# Editing a nanobody against a TetR family regulator

How does a binder grip a helix whose small, greasy side chains lie among charged and polar ones? Alanine and valine offer little surface to bury, while glutamate and glutamine give up favorable contacts with water when covered. This site poses that problem, with the exposed backbone of neighboring loops close by.

The target is a TetR family transcriptional regulator C-terminal domain-containing protein from Erwiniaceae, and the binder is a nanobody. All structures here are modeled, so every effect on binding is a prediction, not a measurement.

Target sequence: MCRFAPARQYHFRCPALSTLAARLAPLLWARQWVEIMAESARNPALQQTFIASDIAMRQGIAEIIAQGIVAGEFRHDINTDGMTIMLFALVDGLTGRKAINKDFSVEPDLPAFRDTLRRLLC

Starting nanobody: EVQLVESGGGLVQPGGSLRLSCAASGYTSSILATGWYRQAPGKGREFVAAITAGGITNYADSVKGRFTISRDNSKNTVYLQMNSLRAEDTAVYYCAAVTSGGPTPIYWGQGTQVTVSS

Backbone model:
């Protein structure tokens, strides 16, 4: 029932979508995340810490997606693992653009980000 | 692949209580969330309650404060404690589970009848 909910009402009608957006949104503003990824790719001492953190974050997102599916908020035909990977790819791409281009802004596009999540999941 | 079996349904008077069980078997480690739906005669299925693998619960407004969902990991079983039952709660109750992976992300049980009648 989240297909056309106004953004200000997500908490009352779309709790899984709201939780998902809240979990992902801080990554959009985490400028040092690009540096952490790049260093982890080239530094074996950091790789296992990054991998463990990545696995835990992906499991958390997958559980939120599953909560939305089982509650009927999200579509029942979602592949949870695949969708989780796509959502992190989306976030990483936006974060990368922001880290390089100081005129790139996520805040004016945050409603589009939320709408994109809704269209992917609902 | 996961199989779900519901039990605990029956006939109860208004104001009474019942406890439903949803026992899971198969690849139970893949379960991310388990929930209950119900379907009254002539109506569509409606969401009742859900619990995630991490213990986060969610309830339909119509059952908040009366129903409690819980999980026993050692038995791979999810419970629905139904208190203060009303005639409107009469339905077949279905367990559903969402799993990781696969092209079939949700599994359903066969249903158990709950009848609330004087």

Numbering runs sequentially along each chain, with no antibody scheme. In the starting model, the nanobody's three binding loops, CDR1 to CDR3, and part of its framework meet the target helix bearing Ala62 to Ala71 and the stretch that follows, up to Asp81. Each trial edits the working design, meaning the best so far, and is compared with it.

## Lysine in place of Gly54

Gly54, in CDR2, makes a backbone hydrogen bond to the target's Glu63. The lysine variant is predicted to bind worse and is dropped.

The backbone bond survives, and lysine lies against Glu63 and forms a salt bridge with it. The binder's Tyr37 and Trp108 also gain contact with the target's His76. These gains do not explain the result, though an exposed salt bridge often repays little, and this loop may need glycine's conformational freedom.

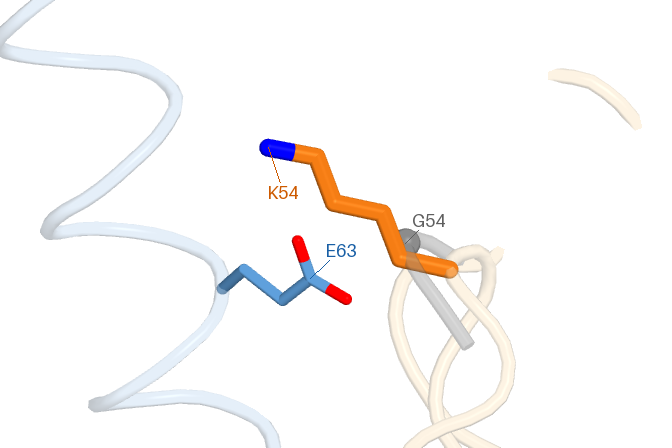
Lysine in place of Gly54 beside the target's Glu63, with the old side chain in gray, the new one in orange and target residues in blue. Each close-up shows one of several predicted models, with close polar atoms joined by dashes; the text goes by what most predictions agree on, which may be fewer bonds.

## Glutamate in place of Gly101

Gly101, in CDR3, hydrogen-bonds through its backbone to the target's Asp81. With glutamate here, the binder is expected to bind less avidly, so glycine stays.

Glu101 finds no lasting contact, and the binder's Thr99 loses its backbone bond to the target's Thr80. Repulsion between the new carboxylate and Asp81 plausibly pushes the loop away.

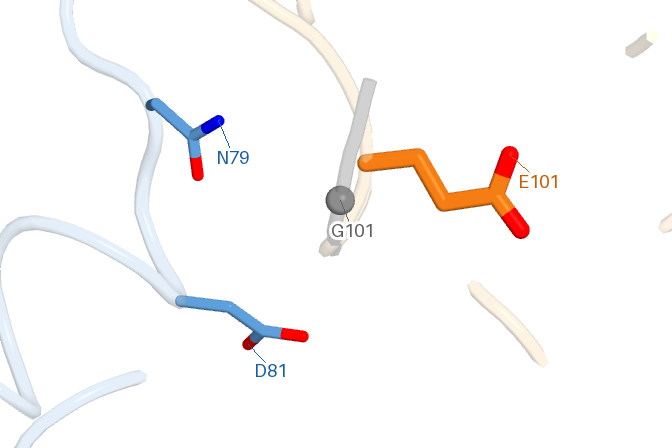
Glutamate in place of Gly101, with the target's Asn79 and Asp81.

## Glycine in place of Ile106

Ile106, in CDR3, rests against the target's His76. Glycine is predicted to leave the binder holding the target far less tightly, and the edit is discarded.

The model no longer places the nanobody with confidence. Removing the side chain likely costs a nonpolar contact and loosens the loop as well.

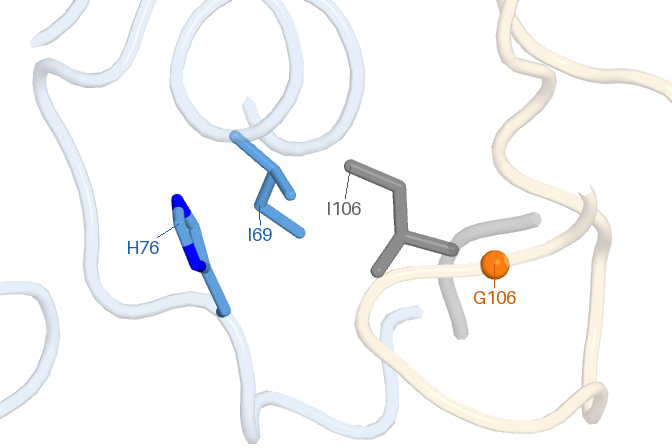
Glycine in place of Ile106, with the target's Ile69 and His76.

## Tyrosine in place of Ser100

Ser100, in CDR3, only grazes the target's Thr80 and Asp81. The model points to impaired binding with tyrosine, which is not kept.

The ring reaches the target's Ala62 and Asp81, and the binder's Tyr37 and Trp108 pick up the target's His76. However, the binder's Gly101 loses its backbone bond to Asp81, suggesting that the loop shifts to make room.

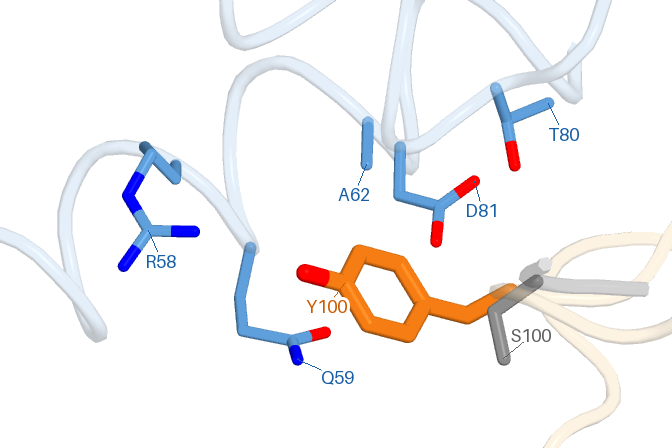
Tyrosine in place of Ser100, with the target's Ala62, Thr80 and Asp81 among the residues drawn.

## Asparagine in place of Ser100

The same lightly engaged serine now gives way to a small amide. This variant brings no predicted gain or loss, and serine remains.

Asn100 hydrogen-bonds to the backbone of the target's Asp81, while the binder's Tyr37 and Ala50 gain contact with the target's His76 and Val70, respectively. The backbone bonds from the binder's Thr99 and Gly101 disappear, so the changes may roughly cancel.

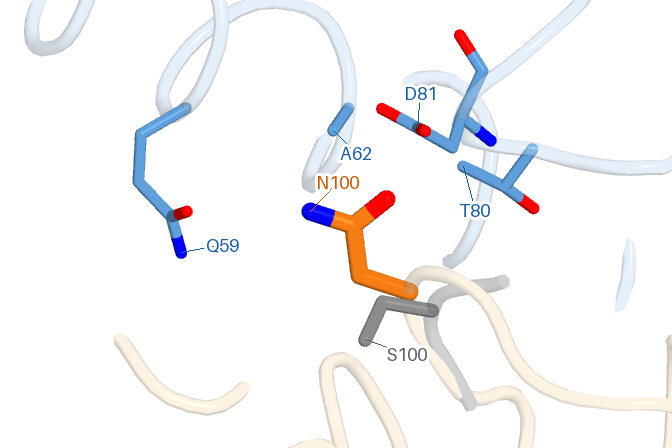
Asparagine in place of Ser100, with the target's Gln59, Ala62, Thr80 and Asp81.

## Serine in place of Thr34 and tyrosine in place of Ala53

Thr34 in CDR1 skims the target's Val70, and Ala53 in CDR2 skims its Glu63. With both edits, the binder is predicted to bind more avidly, and this becomes the working design.

Both new residues remain marginal contacts. Elsewhere, the binder's Ala50 takes over from Ala33 against the target's Val70, and its Ile56 gains a backbone bond to the target's Gln67. CDR2 may be seated better, but neither edit can be credited alone.

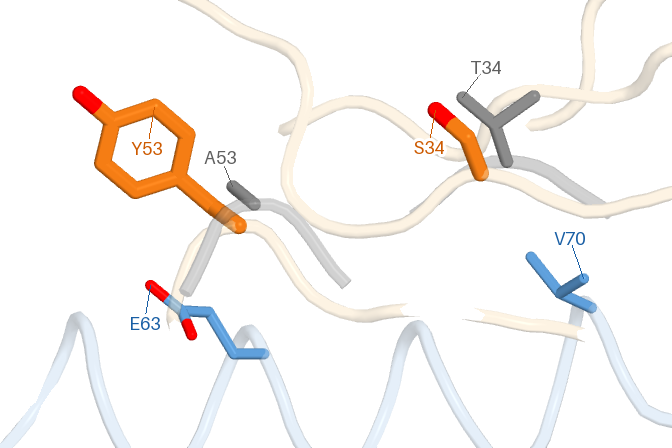
Serine in place of Thr34 and tyrosine in place of Ala53, with the target's Glu63 and Val70.

## Aspartate in place of Thr57

Thr57, in CDR2, has only faint contact with the target's Gln67. Aspartate leaves the modeled binding about as tight as before, and it is not adopted.

Asp57 is just as peripheral, although the binder's Pro105 gains contact with the target's Ile78. A charge that stays largely in water would be expected to matter little.

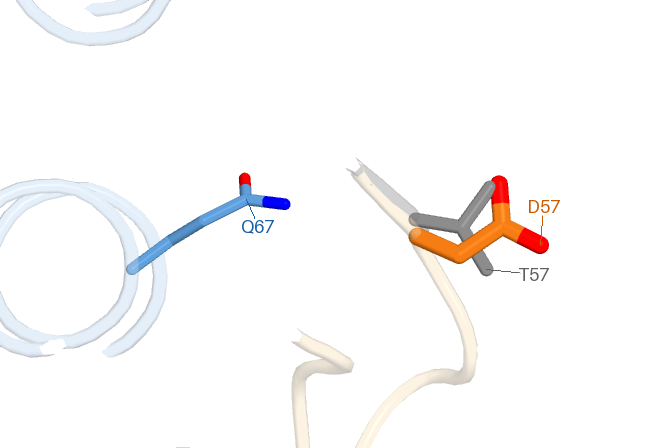
Aspartate in place of Thr57, with the target's Gln67.

## Glutamine in place of Ser100

Ser100 still sits loosely beside the target's Thr80 and Asp81. The computed outcome for glutamine is impaired binding, so serine stays.

Gln100 lies against Asp81 and hydrogen-bonds to it, so the contacts do not account for the decline. Taken with tyrosine and asparagine, the result suggests limited tolerance for longer side chains here.

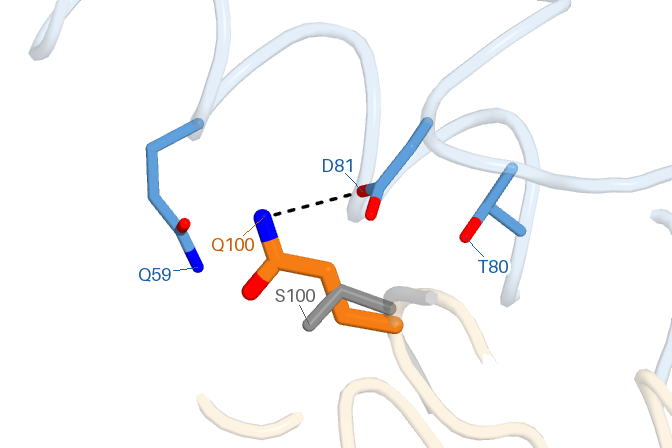
Glutamine in place of Ser100, with the target's Gln59, Thr80 and Asp81.

## Isoleucine in place of Leu32 and valine in place of Ala33

In CDR1, Leu32 nestles among the target's Ala62, Glu63, Ala66 and Thr80, while Ala33 meets its Ala66. The double variant is predicted to bind far worse and is dropped.

No reliable arrangement of the complex emerges. Both new side chains branch close to the backbone and may crowd the target helix, though either edit could be responsible.

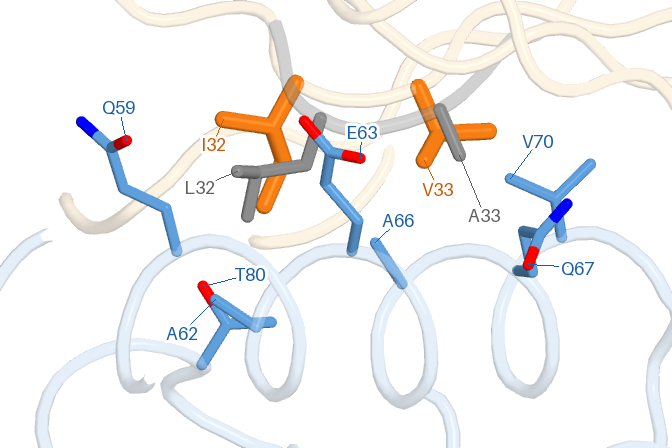
Isoleucine in place of Leu32 and valine in place of Ala33, with target residues including Ala62, Glu63, Ala66 and Thr80.

## Asparagine in place of Leu32 and alanine in place of Ser100

Leu32 covers the patch around the target's Ala62 and Ala66, whereas Ser100 brushes its Thr80 and Asp81. With this pair, the binder is expected to bind far less avidly, and neither edit is kept.

The binder's position becomes uncertain. Putting an amide on a largely nonpolar patch is a plausible cause, but a contribution from Ala100 cannot be excluded.

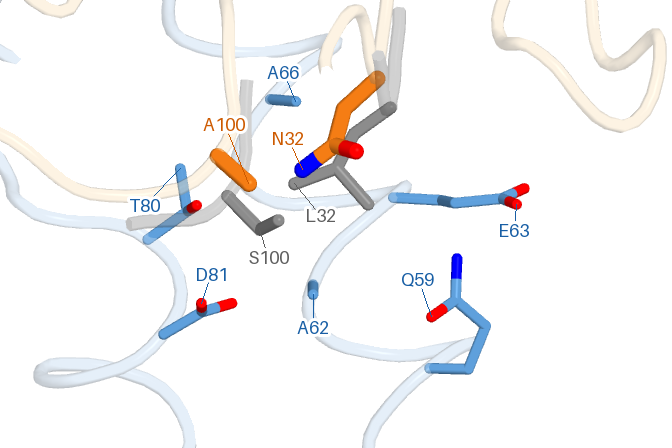
Asparagine in place of Leu32 and alanine in place of Ser100, with target residues including Ala62, Ala66, Thr80 and Asp81.

## Isoleucine in place of Ala33 and serine in place of Gly54

Ala33 touches the target's Ala66, and the backbone of Gly54 bonds to its Glu63. These edits are predicted to leave the binder holding far less tightly, and both are discarded.

The model cannot settle on a trustworthy complex. Each edit enlarges a very small residue next to the helix, so crowding at either position, or strain in CDR2, could be the cause.

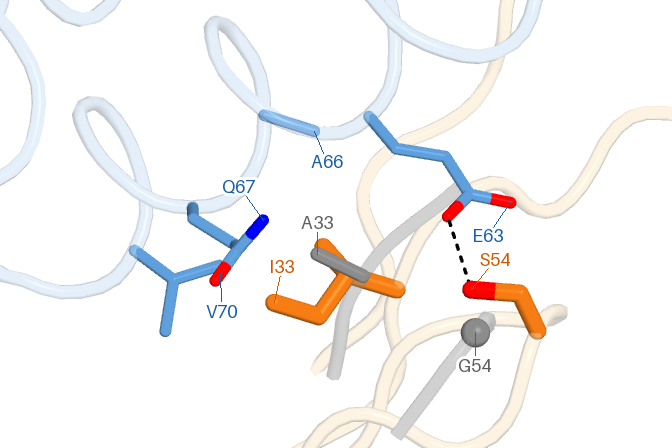
Isoleucine in place of Ala33 and serine in place of Gly54, with the target's Glu63, Ala66, Gln67 and Val70.

## Arginine in place of Pro105

Pro105, in CDR3, leans on the target's His76. The model indicates improved binding with arginine, which joins the working design.

Arg105 itself has no persistent partner. Instead, the binder's Thr104 meets the target's Ile69, its Ala33 meets Gln67, and its Tyr53 settles against Glu63. The binder's Phe47 and Ala50 leave the target's Val70, and its Thr99 loses the bond to Thr80. The benefit may be indirect, with the removal of proline's rigid ring letting the loop resettle.

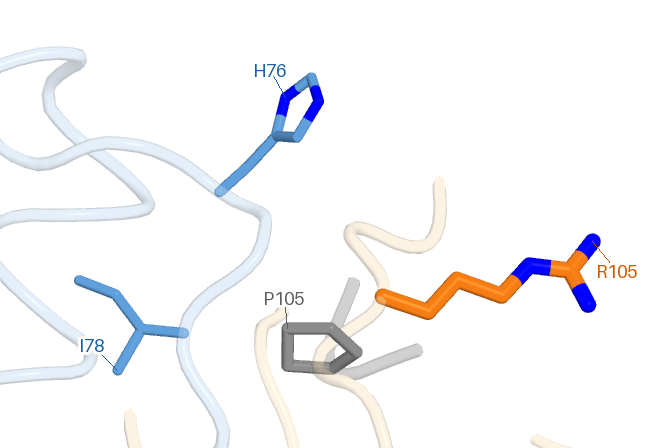
Arginine in place of Pro105, with the target's His76 and Ile78.

## Aspartate in place of Gly101

Gly101 retains its backbone bond to the target's Asp81. The aspartate variant is expected to bind worse and is dropped.

Like glutamate earlier, aspartate holds no stable contact. Both results fit charge repulsion from Asp81, although a loop shape that requires glycine would explain them too.

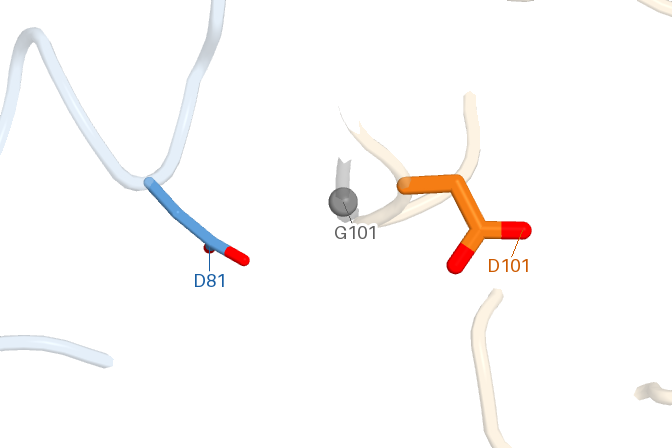
Aspartate in place of Gly101, with the target's Asp81.

## Leucine in place of Ile56 and aspartate in place of Asn58

In CDR2, Ile56 bonds through its backbone to the target's Gln67, and Asn58 rests on its Pro15. With these edits, the binder is predicted to bind more avidly, and both are carried forward.

The new residues keep the same contacts, which leaves the gain unexplained. Asp58 might benefit from target arginines in the vicinity, but it forms no salt bridge and its effect is not separated from that of Leu56.

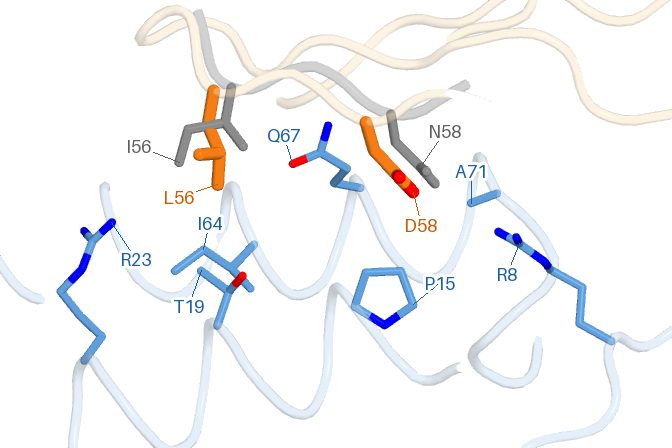
Leucine in place of Ile56 and aspartate in place of Asn58, with target residues including Arg8, Pro15, Arg23 and Gln67.

## Lysine in place of Thr52 and phenylalanine in place of Tyr53

Thr52, in CDR2, fits against the target's Glu63 and Gln67, and Tyr53 also lies on Glu63. This pair is expected to leave the binder attached less tightly and is set aside.

The nanobody docks differently, with Lys52 just reaching the target's Pro15 and Ala71 and Phe53 lacking a consistent contact. Lysine may be too long for threonine's space, or the lost tyrosine hydroxyl may matter.

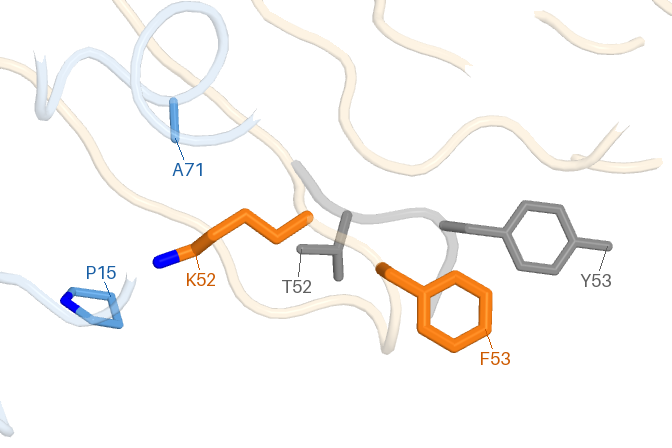
Lysine in place of Thr52 and phenylalanine in place of Tyr53, with the old binder laid onto the new pose beside the target's Pro15 and Ala71.

## Serine in place of Tyr53 and valine in place of Thr104

Tyr53 lies against the target's Glu63. Thr104, in CDR3, touches the target's Ile69 and hydrogen-bonds to the backbone of its Ile78. The prediction for the pair is impaired binding, so neither is retained.

Ser53 hydrogen-bonds to Glu63, while Val104 contacts the target's Ile69, Ile78, Asn79 and Thr80. Valine resembles threonine in shape but has no hydroxyl for the backbone bond. That loss, the missing tyrosine ring, or both may outweigh the new contacts.

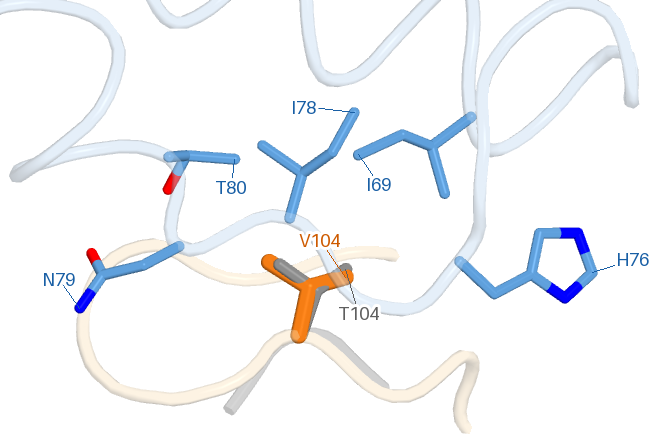
Valine in place of Thr104, with the target's Ile69, His76, Ile78, Asn79 and Thr80.

## Serine in place of Ala50

Ala50, in CDR2, sits against the target's Gln67. The serine variant shows no predicted gain or loss, and alanine stays.

Ser50 keeps the contact and adds a hydrogen bond to Gln67. That bond may only repay the cost of taking both polar groups out of water.

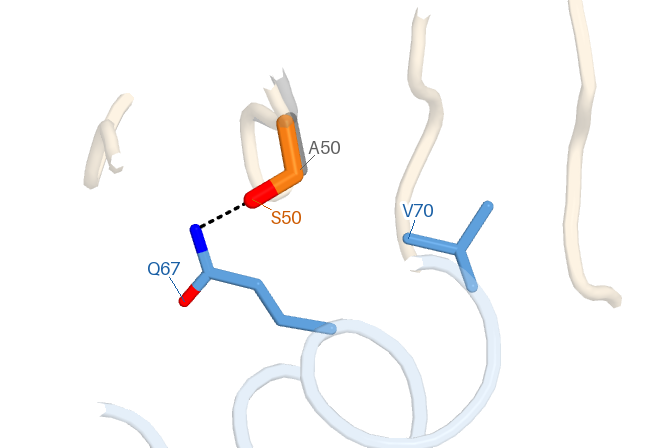
Serine in place of Ala50, with the target's Gln67 and Val70.

## The resulting design

The best design overall carries serine in place of Thr34, tyrosine in place of Ala53, leucine in place of Ile56, aspartate in place of Asn58 and arginine in place of Pro105. It is predicted to bind far better than the starting nanobody, with a confidently modeled interface.

Final nanobody: EVQLVESGGGLVQPGGSLRLSCAASGYTSSILASGWYRQAPGKGREFVAAITYGGLTDYADSVKGRFTISRDNSKNTVYLQMNSLRAEDTAVYYCAAVTSGGPTRIYWGQGTQVTVSS

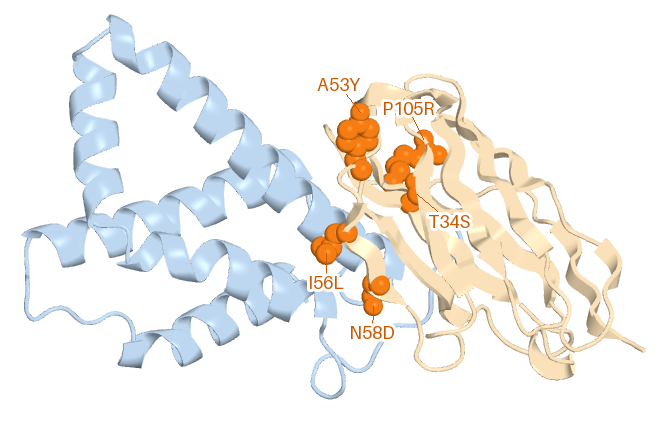
The whole final complex, with the target in pale blue, the binder in pale orange and the side chains that differ from the start as orange spheres.

## What this target wants from a binder

The predictions favor a close, nonpolar fit along the target helix. The binder's Leu32 and small Ala33 cover the region around the target's Ala66, its Val98 meets Ala66, Ile69 and Val70, and its Ile106 meets Ile69 and His76. From the framework, Phe47 touches the target's Ala71, Tyr37 bonds to the backbone of its Val70, and Asp61 pairs with its Arg13, though these binder residues and Val98 are untested by edits.

Around that core, the models favor hydrogen bonds involving backbone: the binder's Gly54 to the target's Glu63, Leu56 to Gln67, Gly101 to Asp81, and the Thr104 hydroxyl to Ile78. They also favor keeping the binder's compact Thr52 and aromatic Tyr53 against Glu63, Asp58 beside the target's Pro15, and arginine over proline at position 105. The evidence for positions 32, 33, 34, 52, 53, 56, 58 and 104 comes only from paired edits.

The predictions argue against acids at binder position 101, long side chains at 54 or 100, stripping the side chain from 106, and disturbing the Leu32 and Ala33 pair. An added hydrogen bond or salt bridge does not by itself promise better predicted binding, so each edit is best judged by how the whole interface responds.